# Nanobody variants against the enamine deaminase RidA

Target, RidA from Pseudomonadota: MSEFMVNFIAFNESRDTCQMVLVEGPWDGDIEDHLRGLQDRMFGCLNAALDGQLAAQFPEAKGLNVLIRIDCYDVPRDEVEAFFGRFTDGIAAMSDYSAAGSPYVCQFLFEISFDTVADA

Starting nanobody, numbered sequentially: QVQLVESGGGMVQPGGSLRLSCAASGFTVSDYPMSWVRRAPGKGPEWVSTIMNGGAYISYADSVKGRFTISRDNAKNTLYLQMNSLKPEDTALYYCAREPIDYFRGDKRHWGQGTQVTVSS

Backbone model:
Amino acid sequence: MSEFMVNFIAFNESRDTCQMVLVEGPWDGDIEDHLRGLQDRMFGCLNAALDGQLAAQFPEAKGLNVLIRIDCYDVPRDEVEAFFGRFTDGIAAMSDYSAAGSPYVCQFLFEISFDTVADA
Amino acid sequence: QVQLVESGGGMVQPGGSLRLSCAASGFTVSDYPMSWVRRAPGKGPEWVSTIMNGGAYISYADSVKGRFTISRDNAKNTLYLQMNSLKPEDTALYYCAREPIDYFRGDKRHWGQGTQVTVSS
Repeated sequence: MSEFMVNFIAFNESRDTCQMVLVEGPWDGDIEDHLRGLQDRMFGCLNAALDGQLAAQFPEAKGLNVLIRIDCYDVPRDEVEAFFGRFTDGIAAMSDYSAAGSPYVCQFLFEISFDTVADA
Repeated sequence: QVQLVESGGGMVQPGGSLRLSCAASGFTVSDYPMSWVRRAPGKGPEWVSTIMNGGAYISYADSVKGRFTISRDNAKNTLYLQMNSLKPEDTALYYCAREPIDYFRGDKRHWGQGTQVTVSS
């Protein structure tokens, strides 16, 4: 059984993009442990998309763009943004994570956001 | 105009149950992933559960799996959270959220005002 560690899946309105959504935070304790965990989750998403696990669970995702989307609540923003930049730059340089020729993935996209709930 | 109104919160003893409702207007609830997010006193927001748009896929935070059930009633345009086996650590303000689906086009998360759940003996 595939254990890609997403919080949820979303399709955009035009349904050309499957979003693998990772919710992070609030973070407590060692930042490096959390960043390692996030890195493992992101690689897990890339692998699950490329090896067909995502499409097996969500057949409508086959051949779409795959957006790895990180939704952050209460995390150290500067450190997480720096990590995200290094990760995405690193992936762009690695042929092992290219979507070229994949029957499952059109292209990978990456997005990160930082949110706080409005005062209630 | 997008509007989310939560209800069903209250005080309950440990082991008790509550059912939260989130009445949505200004959009169709099944067109968006819908989430419950909670905020305990003095803490940041914590994601609880999401139900996927256009399907029945459901996910939960590990801390609530087996105890909480998210659902929706498309005819009533309403999201629900059934909370069983409540613990003191479930005490929080619970928010309903409409998750963005076109993030790159400026789509943003929309929040309700929240409903308070207090679990204490």

All structures and binding outcomes here are computed predictions, not measurements.

## CDR3 and the target's strands

Design 1 changes binder tyrosine 103 to asparagine. This CDR3 tyrosine rests against target Glu111 and hydrogen-bonds to Ser113. Would you call the variant a stronger or weaker binder?

Result: Predicted stronger, so it becomes the parent, the design on which further replacements are made. Asn103 only grazes target Glu111, while binder Trp111 gains a hydrogen bond to target Asp115. The ring appears dispensable.

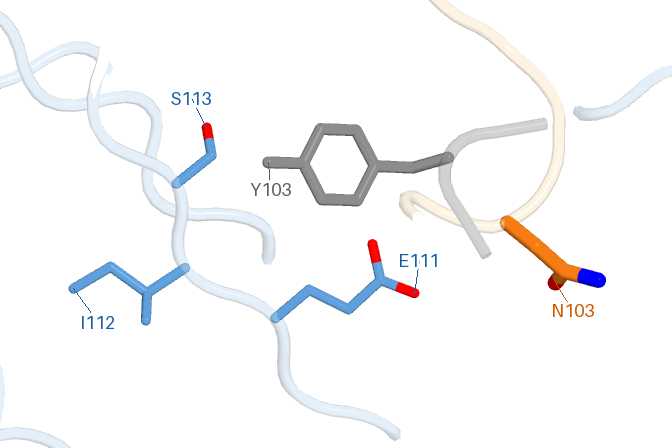
Tyrosine 103 to asparagine beside target Glu111 and Ser113, with the old side chain gray, the new orange and target residues blue. Each close-up shows one of several predicted models, with close polar atoms joined by dashes; some don't hold up in repeat predictions, and the text doesn't count them.

Design 2 changes binder threonine 50 to tryptophan in CDR2, with glutamate 99 to tyrosine and arginine 109 to alanine in CDR3. Thr50 and Glu99 touch target Phe8. Glu99 forms a salt bridge with target Arg69, and Arg109 with target Asp71 and Asp115. Is binding worse or better?

Result: Predicted worse; the parent stays. Both new rings contact target Phe8 and Val23, but the pose shifts and those salt bridges disappear. Added packing may not repay the lost charge pairing.

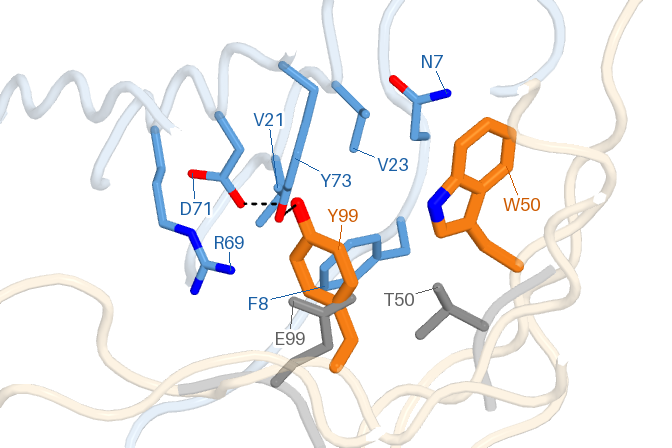
Glutamate 99 to tyrosine and threonine 50 to tryptophan, near target Phe8, Val23 and Asp71.

Design 3 changes binder proline 100 to tryptophan and isoleucine 101 to leucine. Their backbones hydrogen-bond to target Arg69 and Gln19 respectively, and Ile101 lies against target Asn12 and Glu13. Which tag fits: better, worse or tie?

Result: Worse, as modelled. Those contacts survive and Trp100 leans on target Arg69, but binder Trp111 loses its bond to target Asp115. Removing proline may loosen the loop.

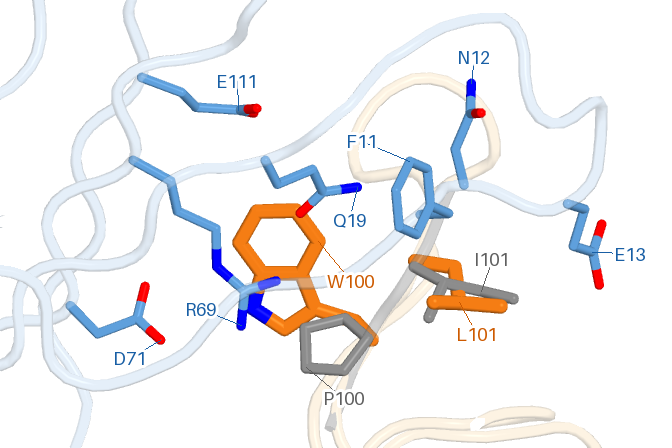
Proline 100 to tryptophan and isoleucine 101 to leucine, near target Glu13, Gln19 and Arg69.

## CDR2 and CDR3 across the target's loop and strands

Design 4 changes binder methionine 52 to threonine and isoleucine 101 to proline. Met52, in CDR2, covers target Ile9 and Phe11, while Ile101 bonds to target Gln19. What is the expected effect?

Result: Expected to diminish binding greatly. Thr52 hardly reaches the target, and Pro101 retains only its contact with target Glu13. Proline lacks an amide hydrogen, which probably explains the lost backbone bond, though either replacement could drive the decline.

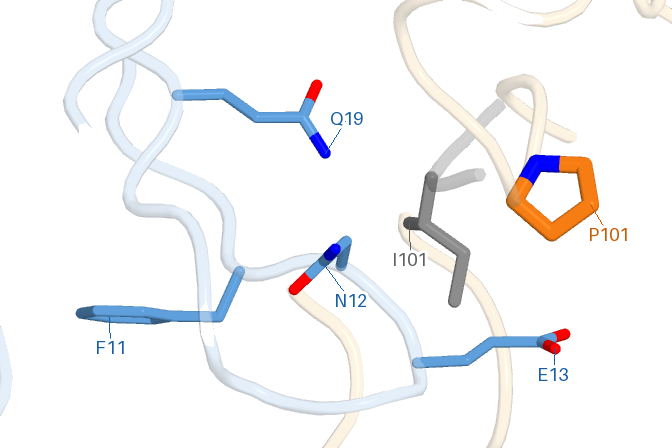
Isoleucine 101 to proline, near target Asn12, Glu13 and Gln19.

Design 5 changes binder asparagine 103 to arginine and phenylalanine 104 to asparagine. Both old residues merely brush target Glu111. Does this make a weaker binder?

Result: Predicted stronger, in fact, and this is the new parent. Arg103 forms salt bridges with target Asp71, Glu111 and Asp115 and hydrogen-bonds to Ser113; binder Asn104 remains peripheral. A positive charge plausibly suits this acidic patch despite nearby target Arg69, although neither replacement is tested alone.

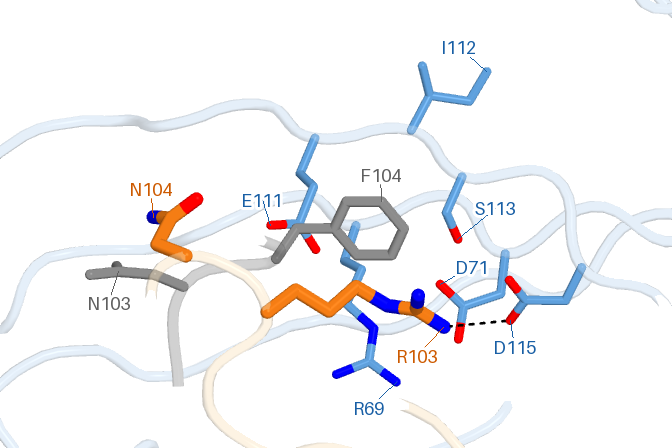
Asparagine 103 to arginine and phenylalanine 104 to asparagine, near target Asp71, Glu111 and Asp115.

Design 6 changes binder isoleucine 101 to arginine, where the isoleucine meets target Asn12 and Glu13. Would this compromise the binder's hold?

Result: Yes, the predicted hold weakens. Arg101 adds a salt bridge to target Glu13, while binder Arg103 loses its packing against target Glu111. The new ion pair may not repay the cost of shedding water in this parent.

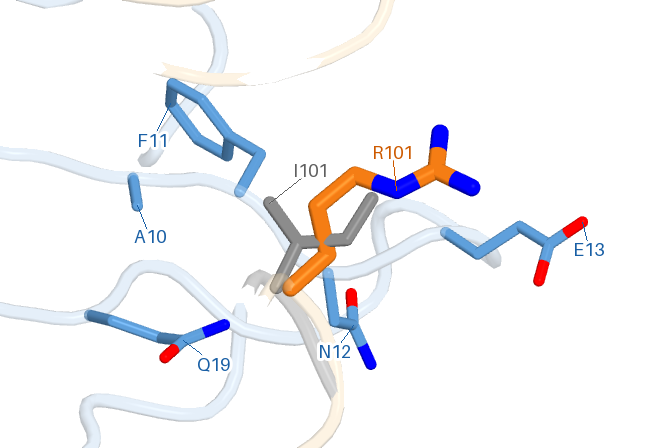
Isoleucine 101 to arginine, near target Asn12, Glu13 and Gln19.

## The edge of the interface

Design 7 changes binder isoleucine 58 to proline in CDR2 and arginine 105 to leucine in CDR3. Neither old residue consistently touches the target. Is the variant stronger or weaker?

Result: Predicted stronger, and it becomes the parent. Neither new residue makes lasting contact, but binder Asp102 gains a hydrogen bond to the backbone of target Glu13. An indirect effect on loop shape is possible.

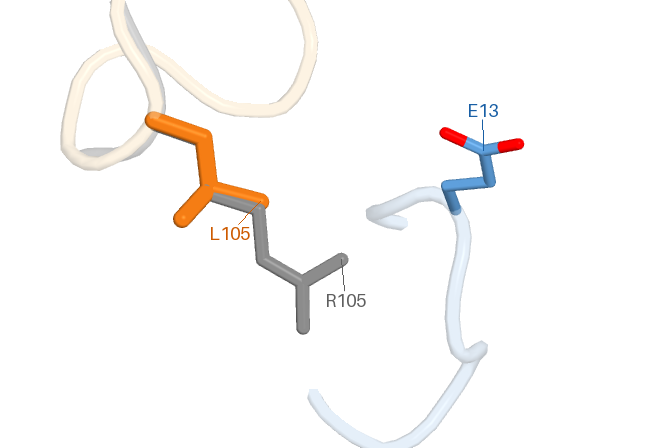
Arginine 105 to leucine, with target Glu13.

## The CDR loops along the target's face

Design 8 changes binder serine 59 to tyrosine and isoleucine 101 to threonine. Ser59, in CDR2, hydrogen-bonds to the backbone of target Asn7; Ile101 contacts target Asn12, Glu13 and Gln19. Is binding worse or better?

Result: Predicted far worse. No reliable bound arrangement emerges, so contacts cannot explain the loss.

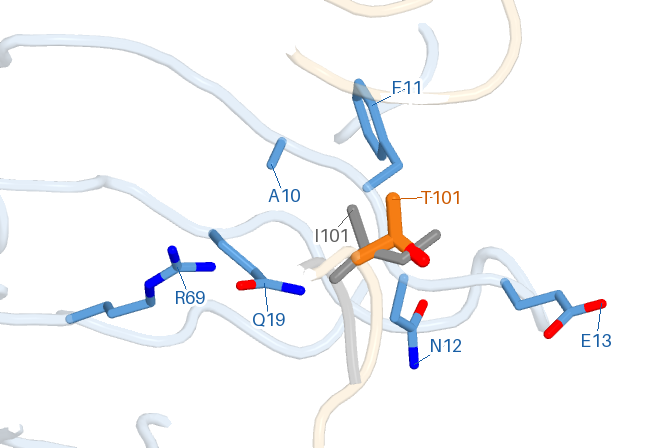
Isoleucine 101 to threonine, overlaid on the parent's pose near target Asn12, Glu13 and Gln19.

Design 9 changes binder asparagine 53 to proline and arginine 103 to tyrosine. Asn53 skims target Ala10, Phe11 and Arg15, while Arg103 pairs with target Asp71. Is this better, worse or a tie?

Result: Computed to be worse. Pro53 makes no stable contact. Tyr103 rests on target Arg69, Glu111 and Ser113 and adds hydrogen bonds to the target's backbone, but these may not make up for the missing charge.

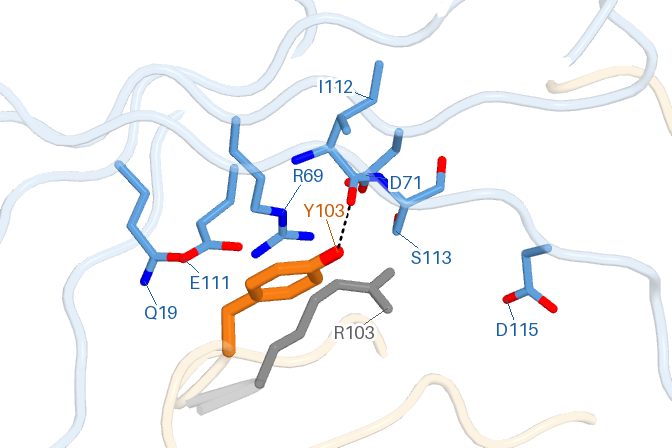
Arginine 103 to tyrosine, near target Arg69, Glu111 and Ser113.

Design 10 changes binder isoleucine 101 to lysine, replacing the branched side chain against target Asn12 and Glu13. What effect would you expect?

Result: Expected to diminish binding sharply. Lys101 trades packing against target Glu13 for a salt bridge and keeps its bond to target Gln19. Packing may matter more than charge here, though the contacts hardly explain so large a drop.

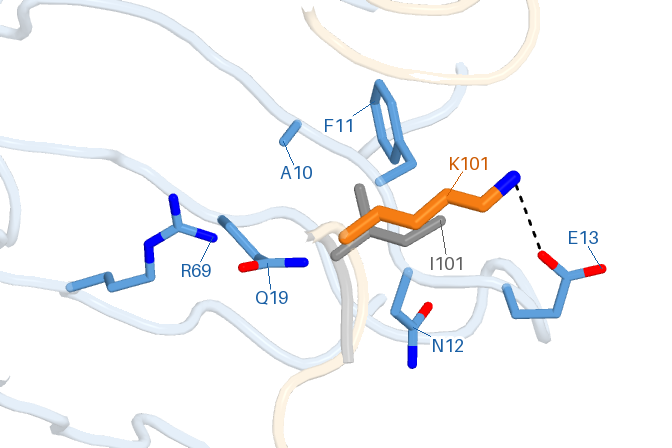
Isoleucine 101 to lysine, near target Asn12, Glu13 and Gln19.

Design 11 changes binder proline 33 to isoleucine. This CDR1 proline lightly touches target Phe8 and Ala10. Does the binder become weaker?

Result: Yes, predicted much weaker. Ile33 presses more fully on both, but binder Ile101 loses contact with target Glu13. The larger residue may disturb how neighbouring loops sit.

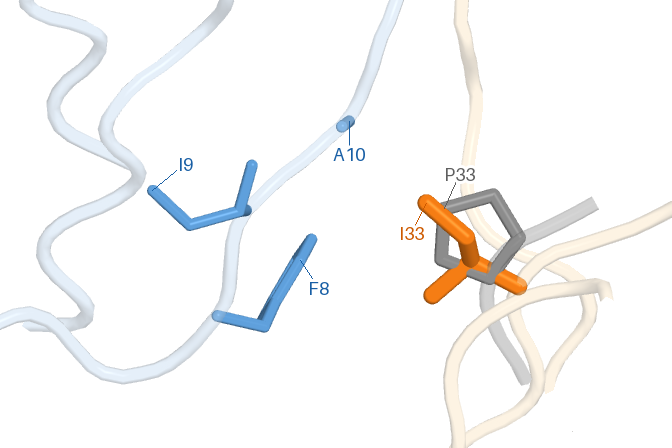
Proline 33 to isoleucine, near target Phe8, Ile9 and Ala10.

## CDR3 at the acidic patch

Design 12 changes binder arginine 103 to lysine and arginine 109 to lysine. Both arginines pair with target Asp71, and Arg109 also engages target Asp115 and Tyr73. Is the hold likely to suffer?

Result: Yes, severely in the prediction. Lys103 bridges both aspartates, but Lys109 keeps only the hydrogen bond to target Tyr73. Arginine's broad guanidinium group may supply a geometry that charge alone cannot.

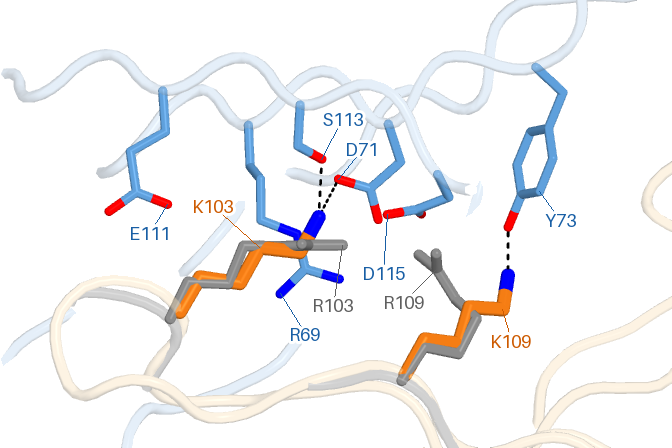
Arginine 103 to lysine and arginine 109 to lysine, near target Asp71, Tyr73 and Asp115.

Design 13 changes binder proline 100 to aspartate and isoleucine 101 to tyrosine, the residues whose backbones bond to target Arg69 and Gln19. Would you call it stronger or weaker?

Result: Predicted far weaker. Tyr101 spreads across target Ala10 through Glu13, but Asp100 loses the bond to target Arg69, and binder Arg103 separates from target Asp71. Altered loop geometry may outweigh the extra packing.

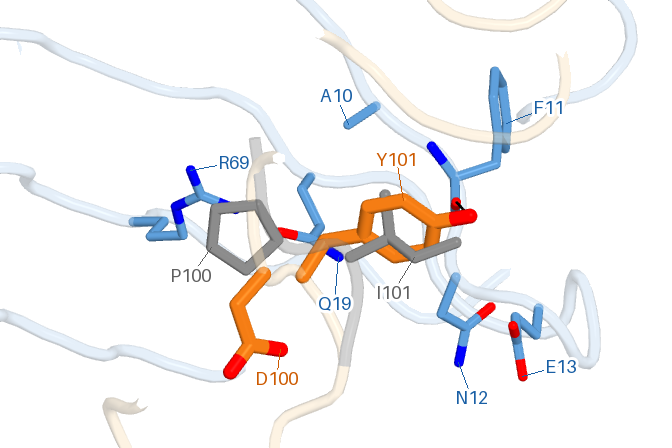
Proline 100 to aspartate and isoleucine 101 to tyrosine, near target Phe11, Glu13 and Arg69.

## CDR2 and CDR3 together

Design 14 changes binder methionine 52 to arginine and arginine 103 to tyrosine. Met52 nestles among target Ile9, Phe11 and Phe58; Arg103 bonds to target Asp71 and Ser113. Is binding worse or better?

Result: Modelled as worse. Arg52 pairs with target Glu60 but leaves Phe11. Binder Tyr103 touches target Glu111 and Ser113 without either former bond, again suggesting that arginine suits this position better.

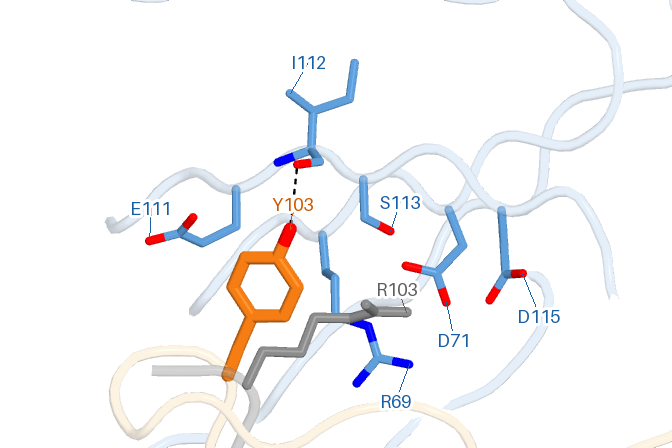
Arginine 103 to tyrosine, near target Asp71, Glu111 and Ser113.

Design 15 changes binder proline 100 to glutamine and arginine 109 to lysine. Pro100 bonds to target Arg69, and Arg109 to target Asp71, Tyr73 and Asp115. Which applies: better, worse or tie?

Result: Predicted worse. Gln100 keeps the backbone bond, but binder Lys109 and Arg103 both lack salt bridges to target Asp71. A thinner charge network is the likely cost.

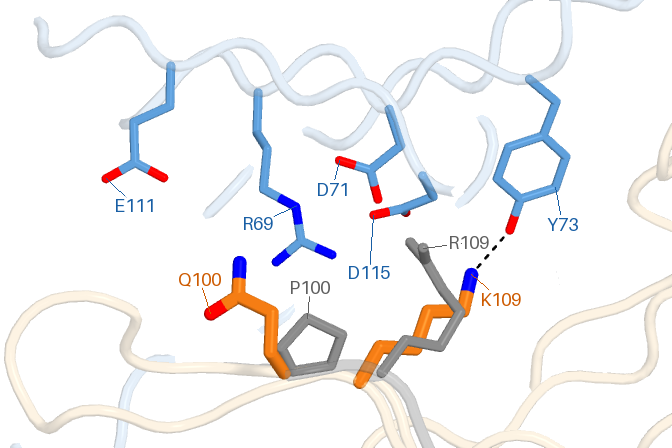
Proline 100 to glutamine and arginine 109 to lysine, near target Arg69, Asp71 and Asp115.

Design 16 changes binder methionine 52 to asparagine, isoleucine 101 to arginine and leucine 105 to arginine. Met52 touches target Ile9, Phe11 and Phe58, Ile101 meets target Asn12 and Glu13, and Leu105 has no regular partner. What is the expected effect?

Result: Expected to enhance binding, and all three are kept. Asn52 hydrogen-bonds to the backbone of target Ile9, and binder Asn53 gains a bond to target Arg15. Arg101 both packs and pairs with target Glu13, which Arg105 grazes. Since Arg101 alone hurts an earlier parent, its value probably depends on the surrounding residues.

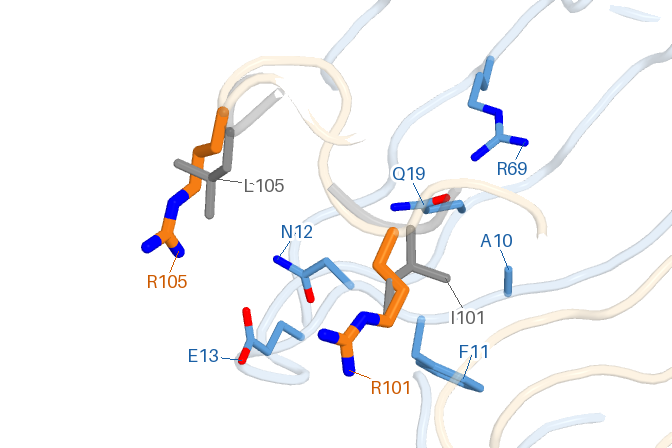
Isoleucine 101 to arginine and leucine 105 to arginine, near target Asn12, Glu13 and Gln19.

## The whole interface

Design 16 ranks highest, with predicted binding far better than the start: QVQLVESGGGMVQPGGSLRLSCAASGFTVSDYPMSWVRRAPGKGPEWVSTINNGGAYPSYADSVKGRFTISRDNAKNTLYLQMNSLKPEDTALYYCAREPRDRNRGDKRHWGQGTQVTVSS

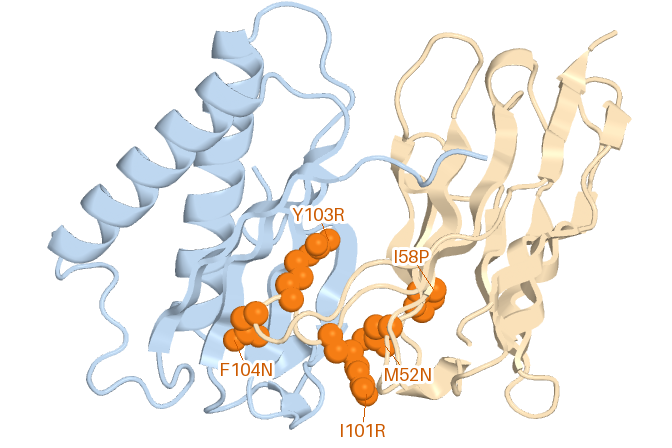
The final complex, with the target pale blue, the binder pale orange and side chains that differ from the start as orange spheres.

The predictions favor arginines at binder positions 103 and 109, facing the acidic patch around target Asp71 and Asp115, with binder Glu99 opposite target Arg69. They favor prolines at binder 33 and 100, and intact backbone bonds from 100 and 101 to target Arg69 and Gln19. Position 101 suits isoleucine, or arginine alongside binder Asn52 and Arg105.

The best design also keeps small Thr50 and Ser59 near target Phe8, and Pro58 outside the contact surface. Its framework residues Pro45, Trp47, Tyr95 and Trp111, never varied here, supply nonpolar packing around target Val23, Tyr73 and Val117.

The predictions disfavor isoleucine at binder 33 and lysine at 101. Combined replacements also argue against proline at 101, tyrosine at 103, lysine or alanine at 109, and large rings at 50, 59 or 100. An added contact or salt bridge does not by itself ensure better predicted binding.